A binder for this glutaredoxin domain-containing protein from flowering plants (Mesangiospermae) faces a mixed surface. Tyrosine and proline rings, which offer nonpolar faces, sit right beside positively charged lysine and arginine side chains. Covering the rings means pushing away water, while any charged or polar group buried along the way needs a new partner.

Target sequence: MANSAFVKKTISSHSVVIFSKSYCPYCRRAKAVFKELKQVPYVVELDERDDGGNIQNALSEIVGRRTVPQVFINGKHLGGSDDTVEAYENGELAKLLGIATTEKEDL

Starting binder: GLSEEERARRAAERAQRVIDEYRNNPGVKESKKFRKQAREAMKEVMKFTIKLLLGEDALGDVDDFDFDDDFFDFDDMQQMIDDVRAPR

A model of the two together, with the target as the first chain:
């Protein structure tokens, strides 16, 4: 199966992609960040697919680790849950998404 | 009774023993008894992780999760263990 091609196509086809597991608290935290920004991520729930383990393996070859979540913005790897929260808190995530923030852009 | 911090630490220690047993003998993953113990340990440490990351109101239906034993990922479990054991 061309699982690497699936990962790469998914990353390139959507502005926000989260590779996730439905039960994972770190994935829930990352999703909550995008909800705060009123963004709807494209979510791949690896635990809900028969090929989820193969996708996770292909993903790990691209990002260098097997952990979830893994978040991509406009085709570029943002990181995991901690990276997503950090980018949100420091304003970089809003910049990457091209959206206004109430604190920075309305002053 | 036990403090919340001590209950969390014991849950993390129980989960760590599951991971250690698997790493020492990966064949145990085929055991029905081992998989049941692993699910229970994972549910326990997940409850404390959810409270840590998302707050108590997010605990919701953790006990209702039907984990896929064949997709059980010990790297995910190890991350939860490490966070639950970290000093606050």
């Amino acid at each position: 199966m061309a699982n690497s091609a699936f990962v790469k196509k998914t990353i390139s086809s959507h502005s926000v992609v989260i590779f996730s597991k439905s039960y994972c608290p770190y994935c829930r935290r990352a999703k909550a960040v995008f909800k705060e920004l009123k963004q709807v991520p494209y979510v791949v729930e690896l635990d809900e697919r028969d090929d989820g383990g193969n996708i996770q393996n292909a993903l790990s070859e691209i990002v260098g680790r097997r952990t979830v979540p893994q978040v991509f913005i406009n085709g570029k790897h943002l990181g995991g849950s901690d990276d997503t929260v950090e980018a949100y808190e420091n304003g970089e995530l809003a910049k990457l998404l091209g959206i206004a923030t109430t604190e920075k852009e309305d002053l | 009774g036990l403090s919340e911090e001590e209950r969390a630490r014991r849950a993390a220690e129980r989960a760590q023993r599951v991971i250690d047993e698997y790493r020492n003998n990966p064949g145990v993953k085929e055991s029905k008894k081992f998989r049941k113990q692993a699910r229970e340990a994972m549910k326990e440490v997940m409850k404390f992780t959810i409270k840590l990351l998302l707050g108590e109101d997010a605990l919701g239906d953790v006990d209702d999760f039907d984990f896929d034993d064949d997709f059980f990922d010990f790297d995910d479990m190890q991350q939860m263990i490490d966070d639950v054991r970290a000093p606050r």

In the starting model, the binder's third and fifth helices met the target's Y23, P25 and Y26, while its acidic side chains reached the target's K21 and R66. Nothing here was measured: the structures were computed, and every verdict on binding was inferred from them. In each round, a script made swaps in the running best, initially the starting binder.

## Round 1: T49A+Q79I

With T49A+Q79I, the running best was predicted to remain by far the better binder. The binder's T49, in helix 3, had rested against target P25 and Y26. Its Q79, in helix 5, had touched that tyrosine and shared a backbone hydrogen bond with it. The variant could not be placed reliably, so neither swap could be singled out, and both were dropped.

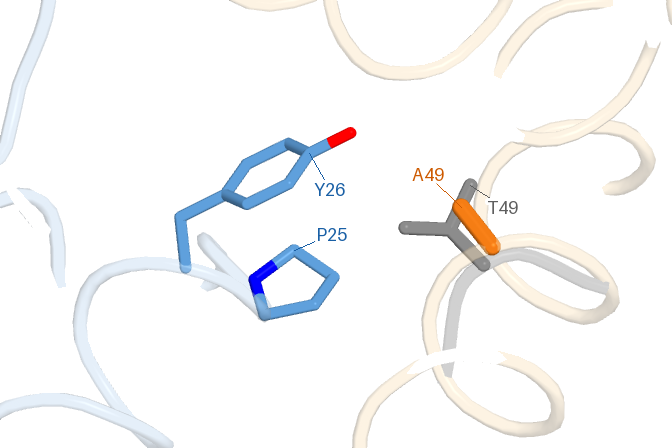
T49A near target P25 and Y26, overlaid on the earlier pose, with the old side chain gray, the new one orange and target residues blue. The close-ups each come from a single predicted structure, whose polar contacts are dashed; a bond that most other predictions lack is treated as absent in the text.

## Round 2: G60A+D76M

Predicted affinity following G60A+D76M turned out higher, giving a new running best. In helix 5, the binder's D76 had formed a salt bridge with target K21 and a hydrogen bond with Y23. Methionine traded these for nonpolar contact with target Y23 and C24, plausibly a better fit for a spot where aspartate must shed water. Binder position 60 made no lasting contact, but alanine may have steadied helix 4, so the credit could not be divided.

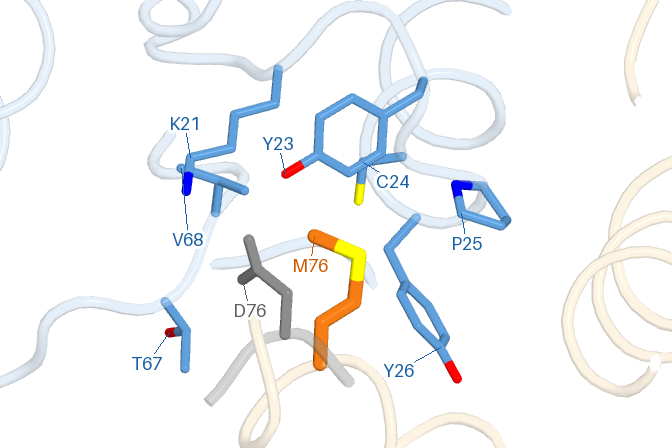
D76M among target K21, Y23, C24, P25 and Y26.

## Round 3: M76A

The complex bearing M76A was predicted to be much looser, and methionine stayed. Without the binder's long side chain against target Y23 and C24, no trustworthy binding arrangement emerged. This lone swap suggested that being nonpolar was not enough here: the side chain also needed reach.

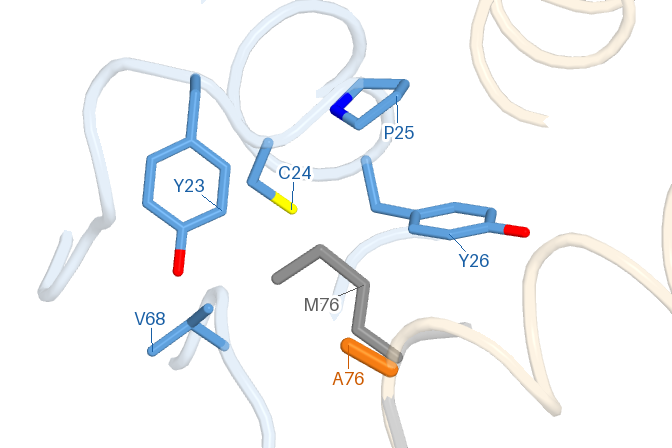
M76A overlaid on the earlier pose, near target Y23, C24, P25 and Y26.

## Round 4: M42K+D83Y

M42K+D83Y sent predicted affinity down and was discarded. In helix 3, lysine lost the contact that the binder's M42 had made with target Y23. In helix 5, D83 had touched and hydrogen-bonded to target Y26, which the new tyrosine only grazed, and binder M80 also lost touch with that ring. Either swap could have been costly.

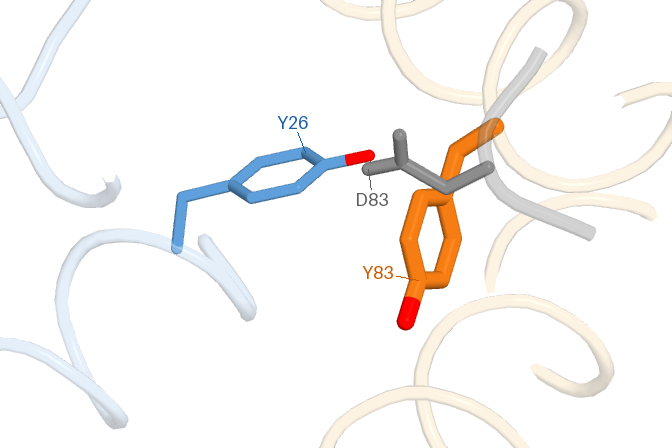
D83Y beside target Y26.

## Round 5: L54F+Q79P

Against L54F+Q79P, the running best was predicted to win by a wide margin, and it stayed. The binder's L54, in helix 3, had lain along target R28 and R29, and Q79 against target Y26. The variant had no dependable placement to inspect. Phenylalanine might have crowded the arginines, or proline, which lacks an amide hydrogen, might have distorted helix 5.

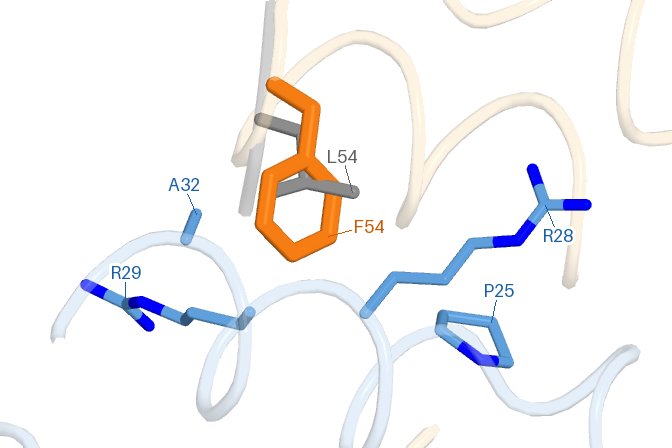
L54F overlaid on the earlier pose, near target P25, R28 and R29.

## Round 6: I50T

Computed affinity after I50T came out higher, and the swap was kept. The binder's isoleucine in helix 3 had leaned on target P25, whereas threonine only brushed P25 and R28. Those contacts did not explain the gain. Perhaps a smaller, more polar side chain sat more comfortably at the edge of a charged patch.

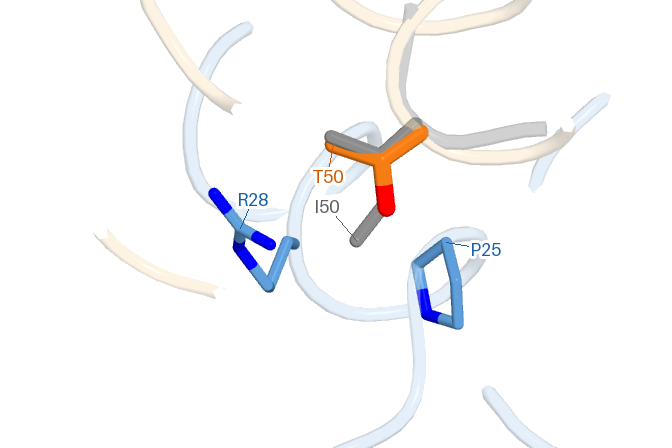
I50T beside target P25 and R28.

## Round 7: D61T+M76F

The modelled complex with D61T+M76F was likely far looser, so neither swap survived. In helix 4, the binder's D61 had by now formed a salt bridge with target R28, which threonine reduced to a hydrogen bond. Phenylalanine at 76 kept target Y23 and C24 and added Y26. However, binder M46 and M80 came off target P25, and binder A58 lost its backbone hydrogen bond to R28. A rigid ring may have shifted the fit, though the missing charge could also have mattered.

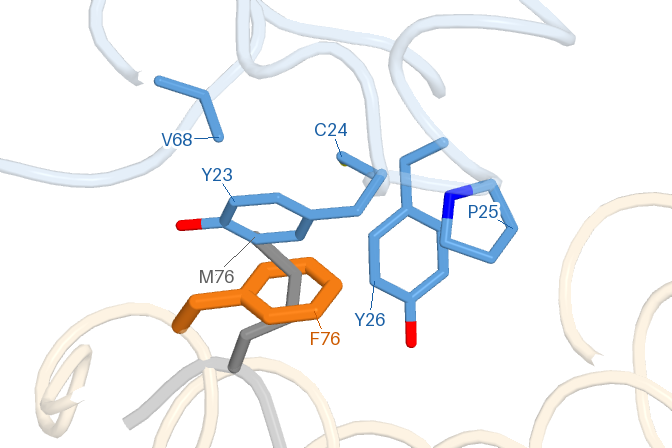
M76F among target Y23, C24, P25 and Y26.

## Round 8: M80I

The affinity prediction for M80I pointed down, and the swap was rejected. In helix 5, the binder's methionine had spanned target P25 and Y26, but isoleucine reached only Y26. The backbone hydrogen bonds from binder A58 to target R28 and from binder Q79 to target Y26 also disappeared. A shorter side chain branching close to the backbone seemed unable to bridge the two rings.

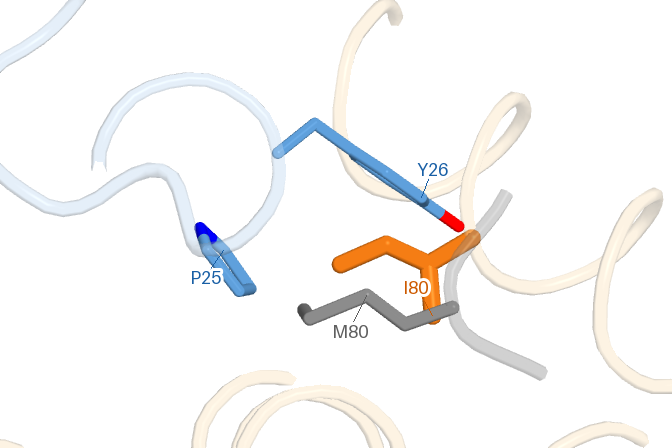
M80I beside target P25 and Y26.

## Round 9: T49F+D83L

Faced with T49F+D83L, the running best kept its place as much the stronger predicted binder. Phenylalanine at binder position 49 still touched target P25 and Y26. Leucine at 83 touched Y26 but could not supply aspartate's hydrogen bond. Binder Q79 let go of Y26, and A58 lost its bond to target R28. Excess bulk, the missing polar partner or both may have been responsible.

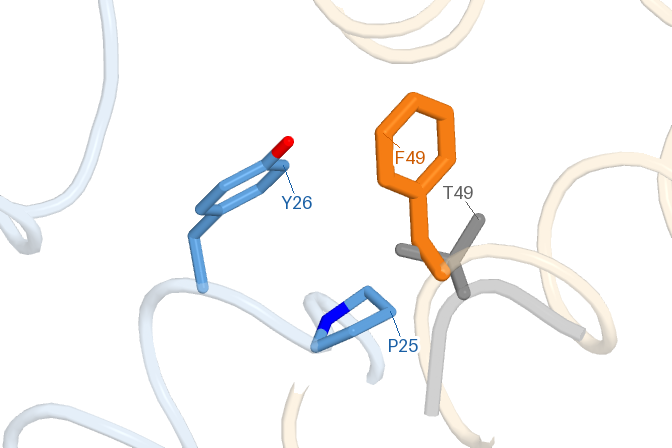
T49F beside target P25 and Y26.

## Round 10: F65N+Q79E

Predicted affinity following F65N+Q79E was essentially unchanged, and the running best stayed. Asparagine gave up the contacts that the binder's loop residue F65 had made with target S22 and Y23. Glutamate, close to glutamine in shape, preserved both the contact and the backbone hydrogen bond with target Y26. The ring at 65 looked dispensable, unless the two swaps offset each other.

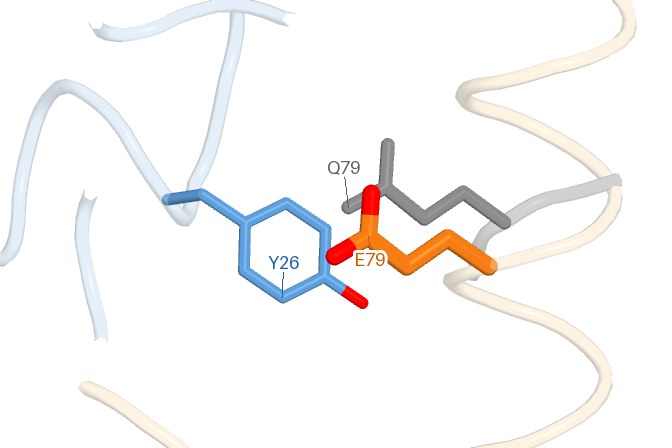
Q79E beside target Y26.

## Round 11: T49V+F71H

The complex bearing T49V+F71H was predicted to be tighter, and this variant became the running best. Valine kept the contacts of the binder's T49 with target P25 and Y26. It has nearly threonine's shape, with a methyl in place of the hydroxyl, which may suit those rings better. In the binder's loop, F71 had only skimmed target Y23, and histidine made no persistent contact. Neither swap was tested alone.

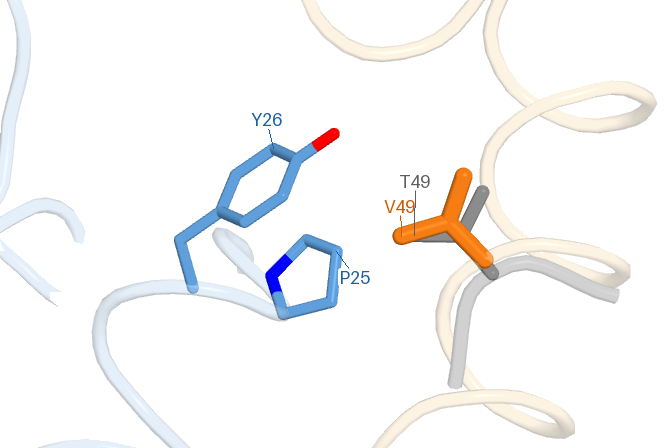
T49V beside target P25 and Y26.

## Round 12: F65M+M76W

F65M+M76W drove predicted affinity sharply down and was set aside. Methionine at binder position 65 retained phenylalanine's current partners, target Y23 and R28. Tryptophan at 76 kept target Y23 and C24 but exchanged K21 for P25. Binder M42 slipped off Y23, and the backbone hydrogen bonds of binder A58 and Q79 were lost. As in round 7, a bulky ring at 76 was a plausible culprit, though again it came with another swap.

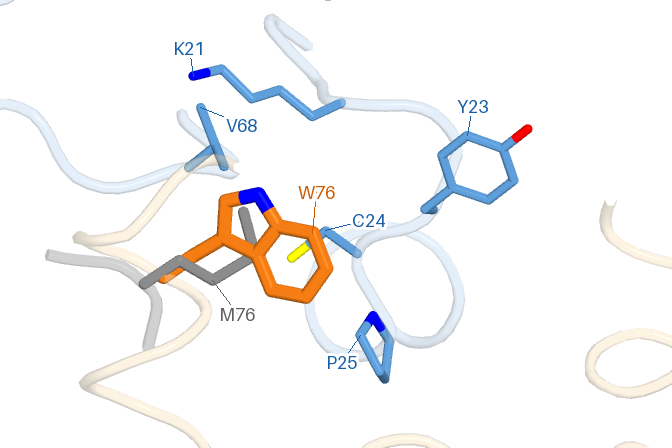
M76W among target K21, Y23, C24 and P25.

## Round 13: I81V

With I81V, the running best was roughly matched as a predicted binder, and it was retained. This position in the binder's helix 5 had no regular contact with the target before or after. Binder M42 lost touch with target Y23, apparently at little cost.

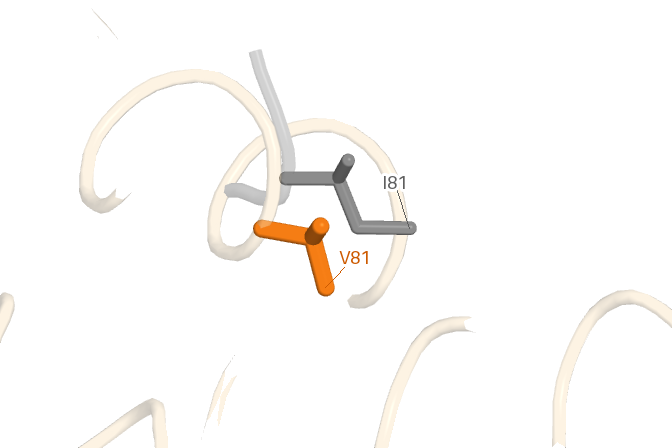
I81V, with no target residue close enough to be drawn.

## Round 14: L54F+Q79P

Computed affinity following L54F+Q79P, now tried on the newer running best, turned out far lower, and the pair was dropped again. Phenylalanine at binder position 54 kept target R28 and R29 and added P25. Proline at 79 lost the backbone hydrogen bond and made only glancing contact with target Y26 and T67. Binder M42 and F67 left target Y23, and A58 lost its bond to R28, suggesting a disturbance across the interface.

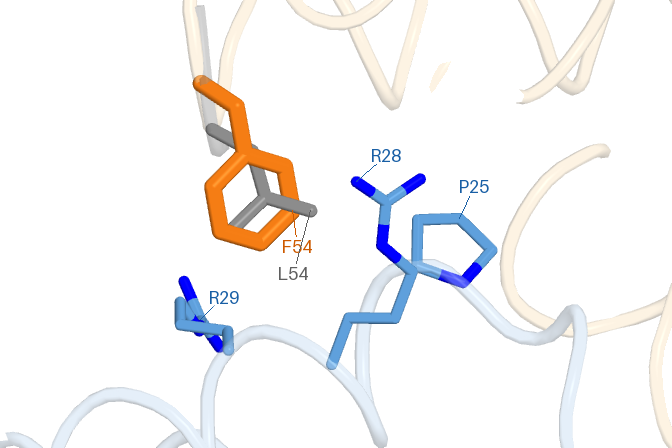
L54F among target P25, R28 and R29.

## Round 15: F65L+Q79P

The modelled complex with F65L+Q79P was likely looser, leaving the running best in place. Leucine at binder position 65 held target Y23 but not R28. Proline again lost the hydrogen bond to target Y26, while binder D83 stopped resting against that ring and binder M42 and F67 left Y23. Since round 10 had tolerated a more drastic change at 65, proline was the likelier cause.

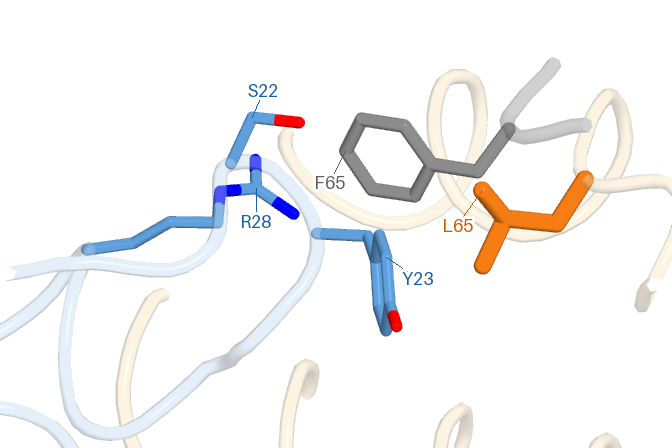
F65L near target S22, Y23 and R28.

## Round 16: L59A+D61E

The affinity prediction for L59A+D61E stayed about flat, and the swaps were not adopted. Both lay in the binder's helix 4, where position 59 had no sustained target contact with either side chain. Glutamate at 61 kept the salt bridge to target R28, suggesting that the flexible arginine could accommodate either acid.

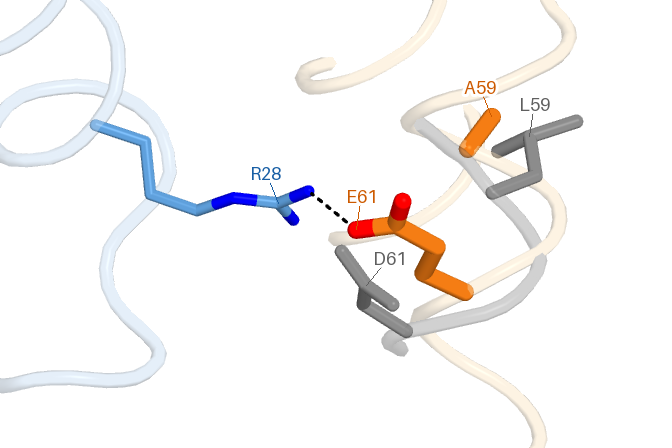
D61E and L59A, shown with target R28.

## What this target wants

The best design overall came from round 11. It carried T49V, I50T, G60A, F71H and D76M, had a confidently modelled interface, and was predicted to bind far better than the starting binder.

Final binder: GLSEEERARRAAERAQRVIDEYRNNPGVKESKKFRKQAREAMKEVMKFVTKLLLGEDALADVDDFDFDDDHFDFDMMQQMIDDVRAPR

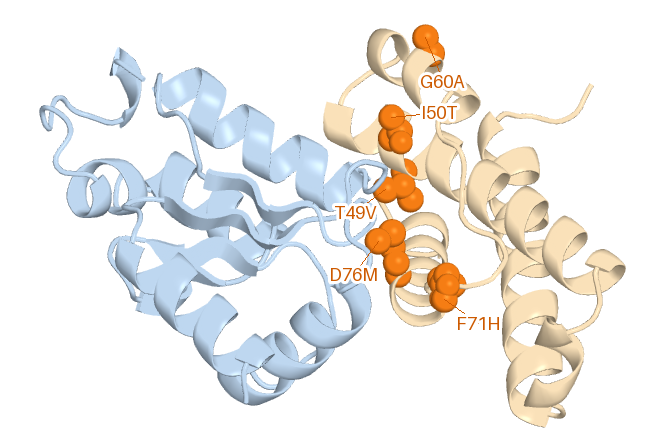
The whole final complex, with the target pale blue, the binder pale orange and side chains that differ from the start as orange spheres.

The predictions favored flexible, closely fitted nonpolar cover over the target's Y23, C24, P25 and Y26. Single swaps made the clearest case for methionine at binder positions 76 and 80, and for threonine over isoleucine at 50. The best design also placed a compact valine at 49, with M46 and L53 covering more of the rings and L54 lying along the target's R28 and R29.

Around that core, the favored design kept acids: binder D61 for target R28 (glutamate also served), D73 for K21, D75 for R66 and D83 for Y26. Binder position 79 accepted glutamine or glutamate, while 59, 65 and 81 looked more forgiving.

The predictions argued against alanine at binder position 76 and isoleucine at 80. On the weaker evidence of paired swaps, they also disfavored large rings at 49, 54 or 76, proline at 79, and losing the acid at 83. Extra contacts were no guarantee of a better prediction, as several variants gained them while giving up the backbone hydrogen bonds to the target's Y26 or R28.